# An antibody Fv against a Staphylococcus pathogenicity island protein

The starting design is an antibody Fv whose heavy and light chains sit across a helical stretch of a Staphylococcus pathogenicity island protein and reach the loops on either side.

Target sequence: MKKEAYNPKEVDNQKNEKLTVDELMIYNTIKNSKTKYITREKILNVLGYPQSDSNDRKVRAIVNKLITQHNLGIGSSYIQSQRGYYIIRNEEDKQQAIKSLRNLHKGLLERLEALENLKF

Starting design: VH: EVQLVQSGAEVKKPGASVKVSCKASGYTFTDSLMHWVRQAPGQGLEWIGGILLFNLEGKYRQKFQGRVTMTADTSTSTVYMELSSLRSEDTAVYYCARSTYDAETGTLYLTLDVWGQGTLVTVSS VL: DVQVTQSPSSLSASVGDRVTITCRSSQSLENYDGISFLSWYLHKPGKAPQLLIYEASNRASGVPDRFSGSGSGTDFTLTISSLQPEDFATYYCMQSKVIRLTFGQGTKVEIK

Binder residues are marked heavy or light and numbered sequentially along each chain, not by an antibody scheme. CDR-H2 lies against target K18, V21, L24 and M25, while heavy D31 in CDR-H1 forms a salt bridge with target K18. CDR-H3 hydrogen-bonds to target N28 and K31, and CDR-L1 follows target K31 through K36 and reaches R89.

All structures and outcomes here are computed rather than measured, so real binding may differ. The starting design is the first reference, and a variant replaces the reference only if predicted to bind more strongly.

## CDR-L1 and the loops around it

Problem 1. What does heavy T30I+Y101T with light Y32M+R100K do?

Solution. Predicted binding is much weaker. In the reference, light Y32 in CDR-L1 pairs its backbone with target S33 and K34 and rests against target T35, K36 and R89. Heavy T30 and Y101 only graze target K18, and light R100 has no lasting contact. The variant cannot be placed reliably, so its contacts offer no explanation.

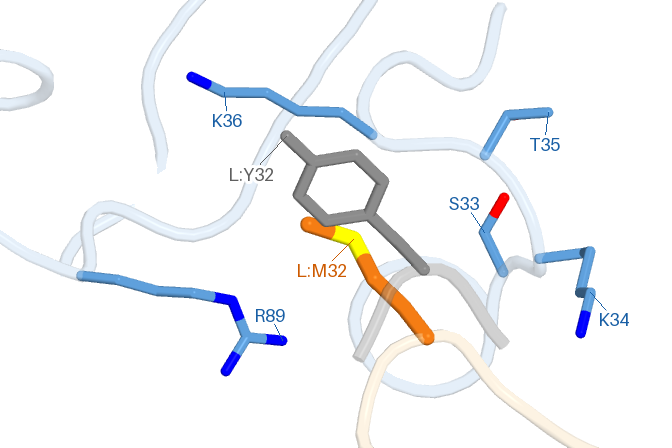
Light Y32M beside target S33 to K36 and R89, with the old side chain gray, the new one orange and target residues blue. Throughout, dashed lines are the polar contacts of just the one model drawn; the description keeps to bonds found in a majority of the models.

Problem 2. How does heavy F54Y+L56V with light Y32I compare?

Solution. It is predicted to bind more weakly. In CDR-H2, either ring at heavy 54 meets target K18, and heavy 56 stays clear of the target. Light I32 keeps target S33 and K36 but gives up K34, T35 and R89. Heavy K59 gains a salt bridge to target D22, but heavy D31 loses its own, and light N31 loses its hydrogen bond to the target K31 backbone. The losses may together outweigh the gain.

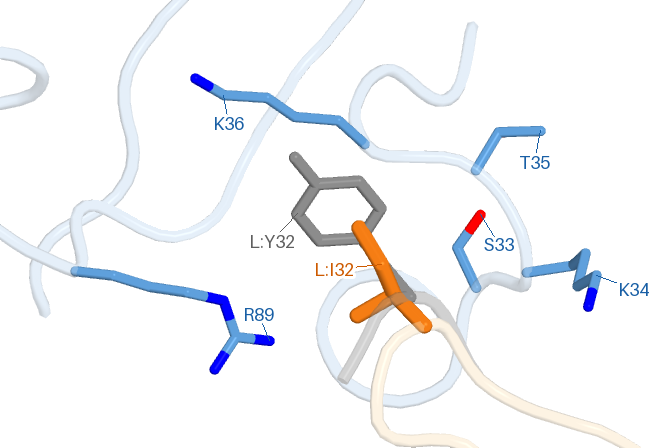
Light Y32I with target S33 to K36 and R89.

Problem 3. What follows from heavy K59R+Y101R with light Y32I+V98P?

Solution. Much weaker binding is predicted, with no dependable pose. In the reference, heavy K59 in CDR-H2 lies against target M25 and hydrogen-bonds to target Y49, while light V98 in CDR-L3 skims target V46. Arginine could fit poorly or proline could distort the loop, but the round cannot separate these possibilities.

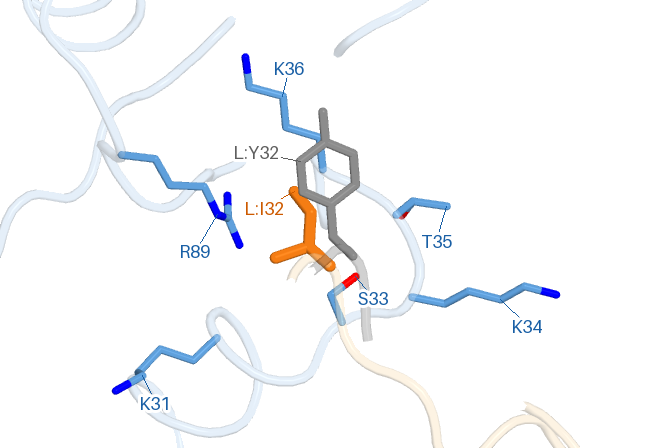
Light Y32I overlaid on the reference pose, near target K31, S33 to K36 and R89.

Problem 4. How does light Y32W+D33E+S96G+K97L fare?

Solution. Predicted binding weakens. Light W32 covers the same target residues as tyrosine but lacks the backbone bond to target K34. Light E33 keeps the salt bridge to target R89 without aspartate's packing. In CDR-L3, light 96 makes no stable contact and light 97 remains marginal. Heavy D31 and light N31 lose the same bonds as in round 2, and new CDR-H2 contacts apparently do not compensate.

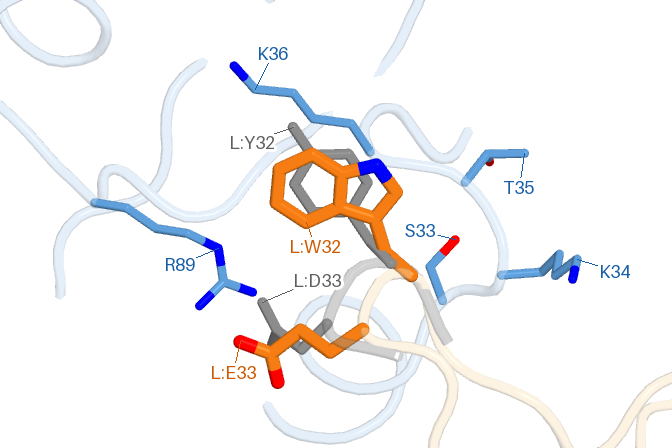
Light Y32W+D33E alongside target S33 to K36 and R89.

## CDR-L3 and its neighbors

Problem 5. What is the effect of heavy K59T with light F37Y+I99V?

Solution. Modelled binding is much weaker, and the variant's placement is uncertain. In the reference, light F37 in CDR-L1 leans on target N32 and light I99 in CDR-L3 brushes target M25. Threonine is probably too short to reach target M25 and Y49 as heavy K59 does, though the other substitutions may share responsibility.

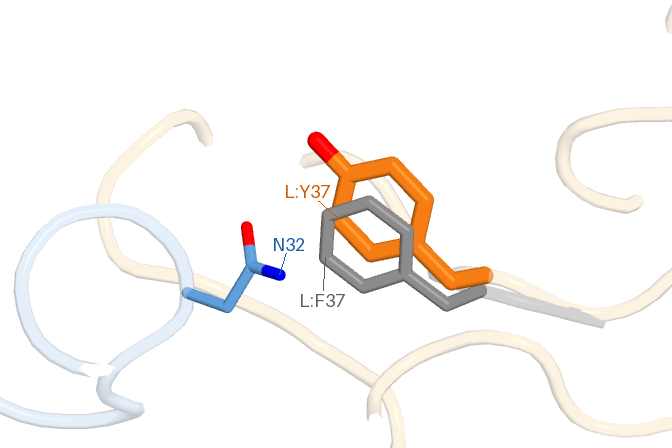
Light F37Y overlaid on the reference pose, beside target N32.

Problem 6. What happens with heavy Y101F and light K97L+R100F?

Solution. Predicted binding is much stronger, and this variant becomes the reference. Light F100 settles against target M25 and Y49, where arginine has no steady partner. In CDR-H3, heavy 101 goes from grazing target K18 to packing against target L24. Light L97 gains packing and a backbone hydrogen bond with target N32. CDR-H2 adds bonds to target K18, L19 and D22, although the heavy D31 salt bridge disappears.

Covering exposed methionine, tyrosine and leucine with nonpolar rings is a plausible source of the gain, but no substitution is tested alone.

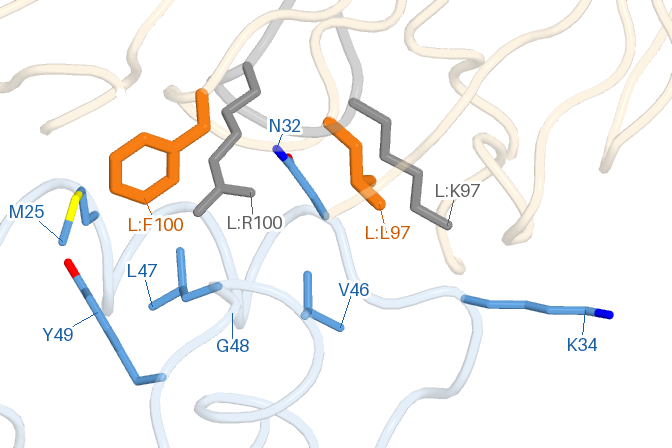
Light K97L+R100F with target M25, N32, K34 and V46 to Y49.

Problem 7. Where does heavy F54Y+A103R with light Y32I+F100P lead?

Solution. It leads to much weaker predicted binding. Light P100 loses the ring's contacts with target M25 and Y49, and light L97 loses its bond to target N32. Light I32 again covers less than tyrosine, heavy Y54 adds target L19, and heavy 103 stays unengaged. Removing the CDR-L3 ring probably contributes, even though light V98 now reaches target M25.

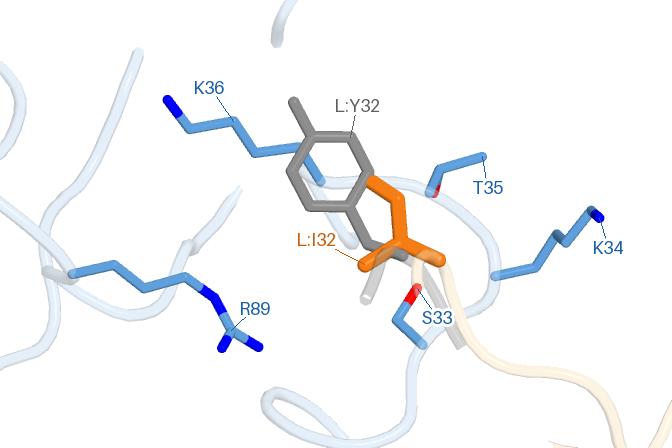
Light Y32I next to target S33 to K36 and R89.

## The target helix around N28 and K31

Problem 8. How does heavy L52F+T107L with light Y32K perform?

Solution. Binding is expected to be much weaker. Heavy F52 in CDR-H2 keeps target V21 and adds L24, but heavy L107 in CDR-H3 trades threonine's hydrogen bond to target K31 for simple packing. Light K32 puts a positive charge near target R89, where tyrosine lies in the reference, so repulsion is a likely cost. Light L97 also lets go of target N32.

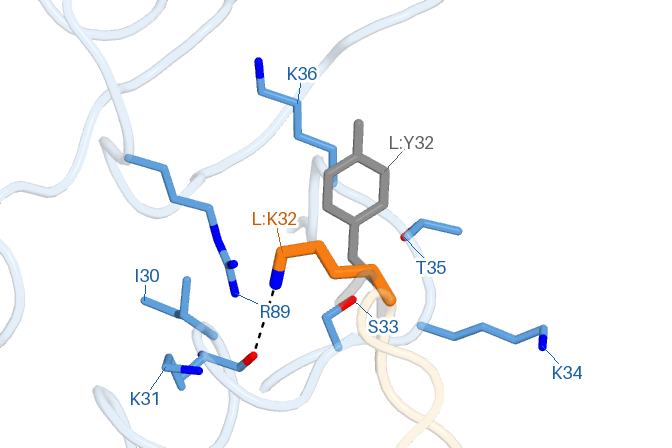
Light Y32K among target I30, K31, S33 to K36 and R89.

Problem 9. What comes of heavy T105I+L108F with light N31R?

Solution. The prediction is for much weaker binding. In CDR-H3, heavy I105 gains a backbone bond to target K31, while heavy F108 keeps target N28 but loses leucine's contact with target L24. Light R31 hydrogen-bonds to target N32 instead of the target K31 backbone. The pose shifts and CDR-H2 loses its bonds to target K18 and L19, suggesting that the larger side chains do not fit the original arrangement.

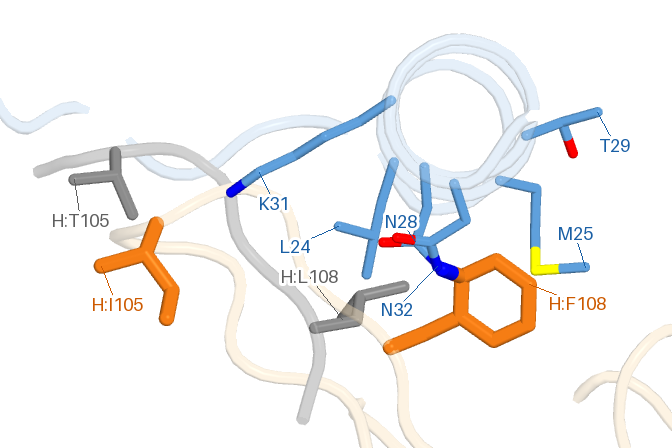
Heavy T105I+L108F with target L24, M25, N28, K31 and N32.

## The flanking loops and the helix between them

Problem 10. What does heavy F54Y+N55T with light Y32I do?

Solution. Predicted binding is about the same, so the reference stays. Heavy Y54 holds target K18 as phenylalanine does, but heavy T55 lacks asparagine's bond to the target L19 backbone. Light I32 again sheds target K34, T35 and R89. New hydrogen bonds from light D1 and Q27 to target N45 may balance these losses.

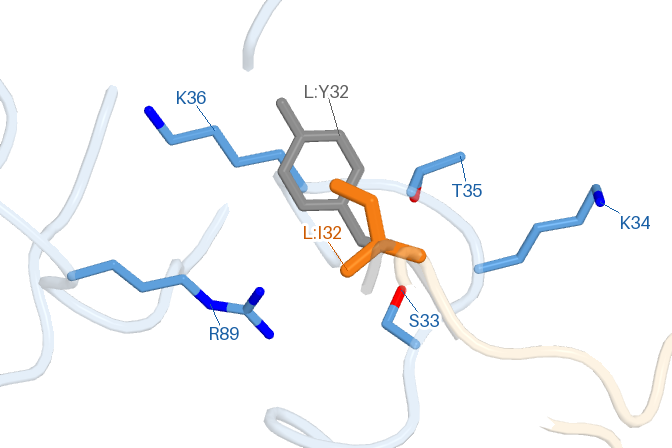
Light Y32I near target S33 to K36 and R89.

Problem 11. How does heavy T107I with light D33E+V98T+F100Y compare?

Solution. Computed binding is weaker. Heavy I107 touches target K31 but cannot supply threonine's hydroxyl. Light Y100 keeps target M25 and exchanges packing against target Y49 for a hydrogen bond. Light T98 retains target L47, and light E33 adds a salt bridge to target K31. The lost heavy 107 bond, as in round 8, or the more polar ring at light 100 could account for the decline.

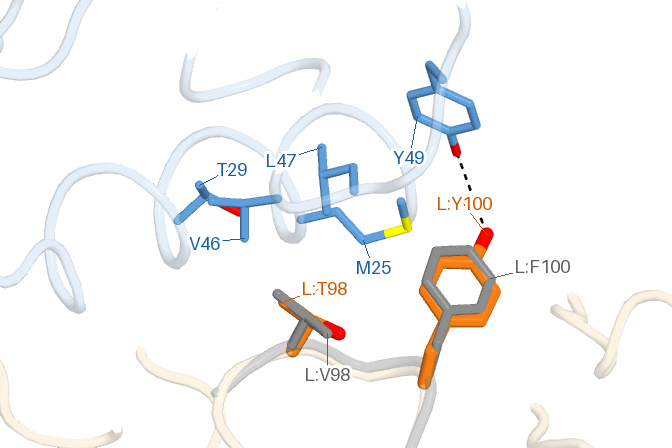
Light V98T+F100Y with target M25, T29, V46, L47 and Y49.

Problem 12. What is the effect of heavy F54Y+E104R+G106L with light Y32I?

Solution. Stronger binding is predicted, and the variant becomes the reference. In CDR-H3, heavy L106 keeps glycine's backbone bond to target N28 and adds a side chain against target L19, L24, Y27 and L72. Heavy Y54 now also reaches target L19 and L24 and bonds to the L19 backbone. Heavy 104 has no stable contact before or after. Light I32 has its usual smaller footprint, and light N31, D33 and L97 lose polar contacts.

Since heavy F54Y and light Y32I also appear in the neutral round 10, leucine filling a hydrophobic patch is the likeliest explanation, although it is not isolated.

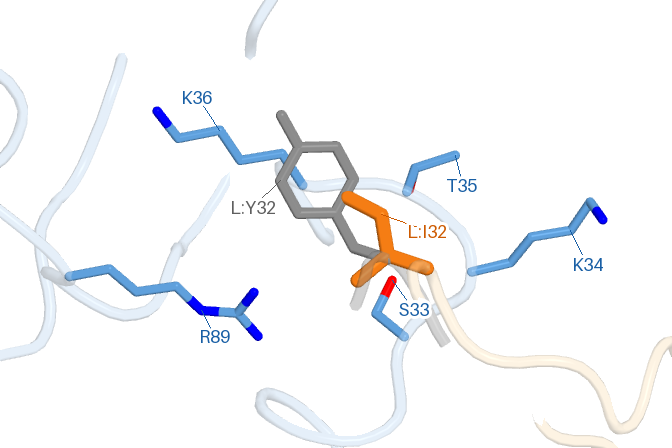
Light Y32I beside target S33 to K36 and R89.

## CDR-H2 and target K18 to V21

Problem 13. What follows from heavy N55T+G58A with light V98T?

Solution. Predicted binding is essentially unchanged, and the reference is kept. Heavy T55 meets target T20 in place of K18 and L19, and heavy Y54 also loses target L19. Heavy 58 remains unengaged, and light T98 covers target V46 and L47 as valine does. Restored bonds from light D33 to target R89 and light L97 to target N32 may offset the losses.

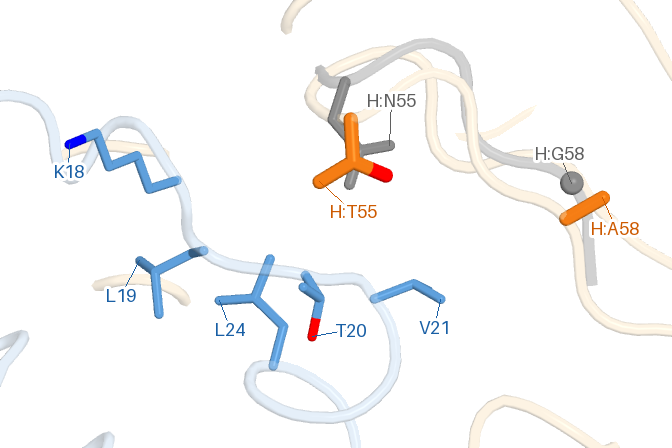
Heavy N55T+G58A with target K18 to V21 and L24.

Problem 14. How does heavy N55Y+F101A with light I32T fare?

Solution. It is predicted to bind much more weakly, and no reliable pose emerges. In the reference, heavy N55 engages target K18 and L19, heavy F101 covers target L24, and light I32 meets target S33 and K36. Losing the heavy 101 ring is a reasonable suspect, since rounds 1 and 3 also remove it and end similarly, but each includes other substitutions.

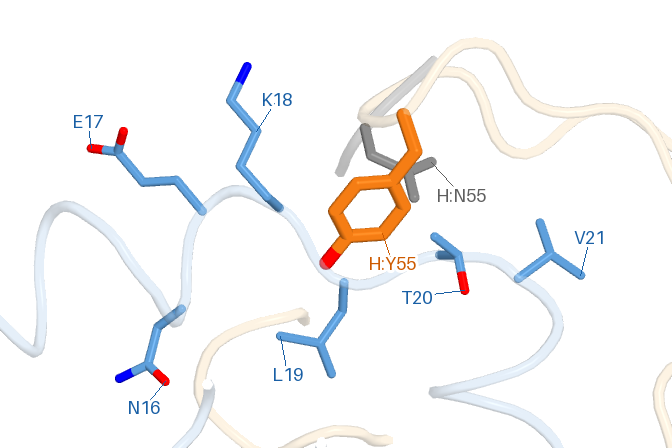
Heavy N55Y alongside target N16 to V21.

## The whole interface

The best design comes from round 12, with much stronger predicted binding than the start and a confidently modelled interface. It carries heavy F54Y+Y101F+E104R+G106L and light Y32I+K97L+R100F.

Final design: VH: EVQLVQSGAEVKKPGASVKVSCKASGYTFTDSLMHWVRQAPGQGLEWIGGILLYNLEGKYRQKFQGRVTMTADTSTSTVYMELSSLRSEDTAVYYCARSTFDARTLTLYLTLDVWGQGTLVTVSS VL: DVQVTQSPSSLSASVGDRVTITCRSSQSLENIDGISFLSWYLHKPGKAPQLLIYEASNRASGVPDRFSGSGSGTDFTLTISSLQPEDFATYYCMQSLVIFLTFGQGTKVEIK

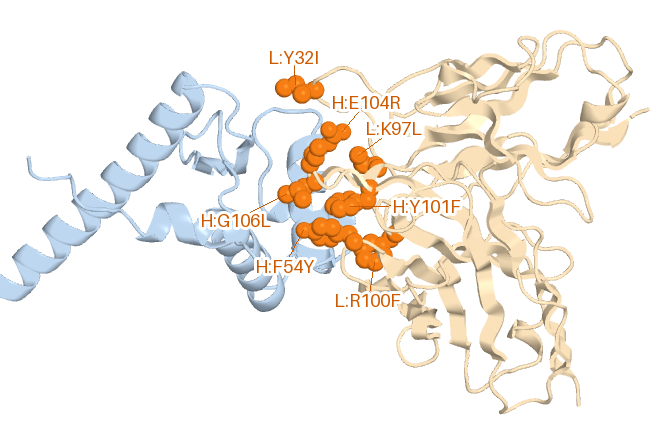
The final complex, with the target pale blue, the binder pale orange and side chains that differ from the start as orange spheres.

The predictions favor nonpolar cover for two patches on this target. Phenylalanine at heavy 101 and leucines at heavy 106 and 108 suit the surface formed by target L19, L24, Y27 and L72, with an aromatic heavy 54 at its edge. Phenylalanine at light 100 suits target M25 and Y49, while light L97 lies against target N32. The favored designs also keep polar anchors: heavy K59 to target D22, heavy T107 to target K31, and backbone bonds to target N28 and S33. There is some latitude for isoleucine at light 32 and threonine at heavy 55 or light 98.

The predictions disfavor variants that remove the rings at heavy 101 or light 100, replace heavy K59, make heavy 107 nonpolar, enlarge heavy 108 and light 31, or bring a positive charge near target R89. Because every round combines substitutions, each of these preferences remains an inference.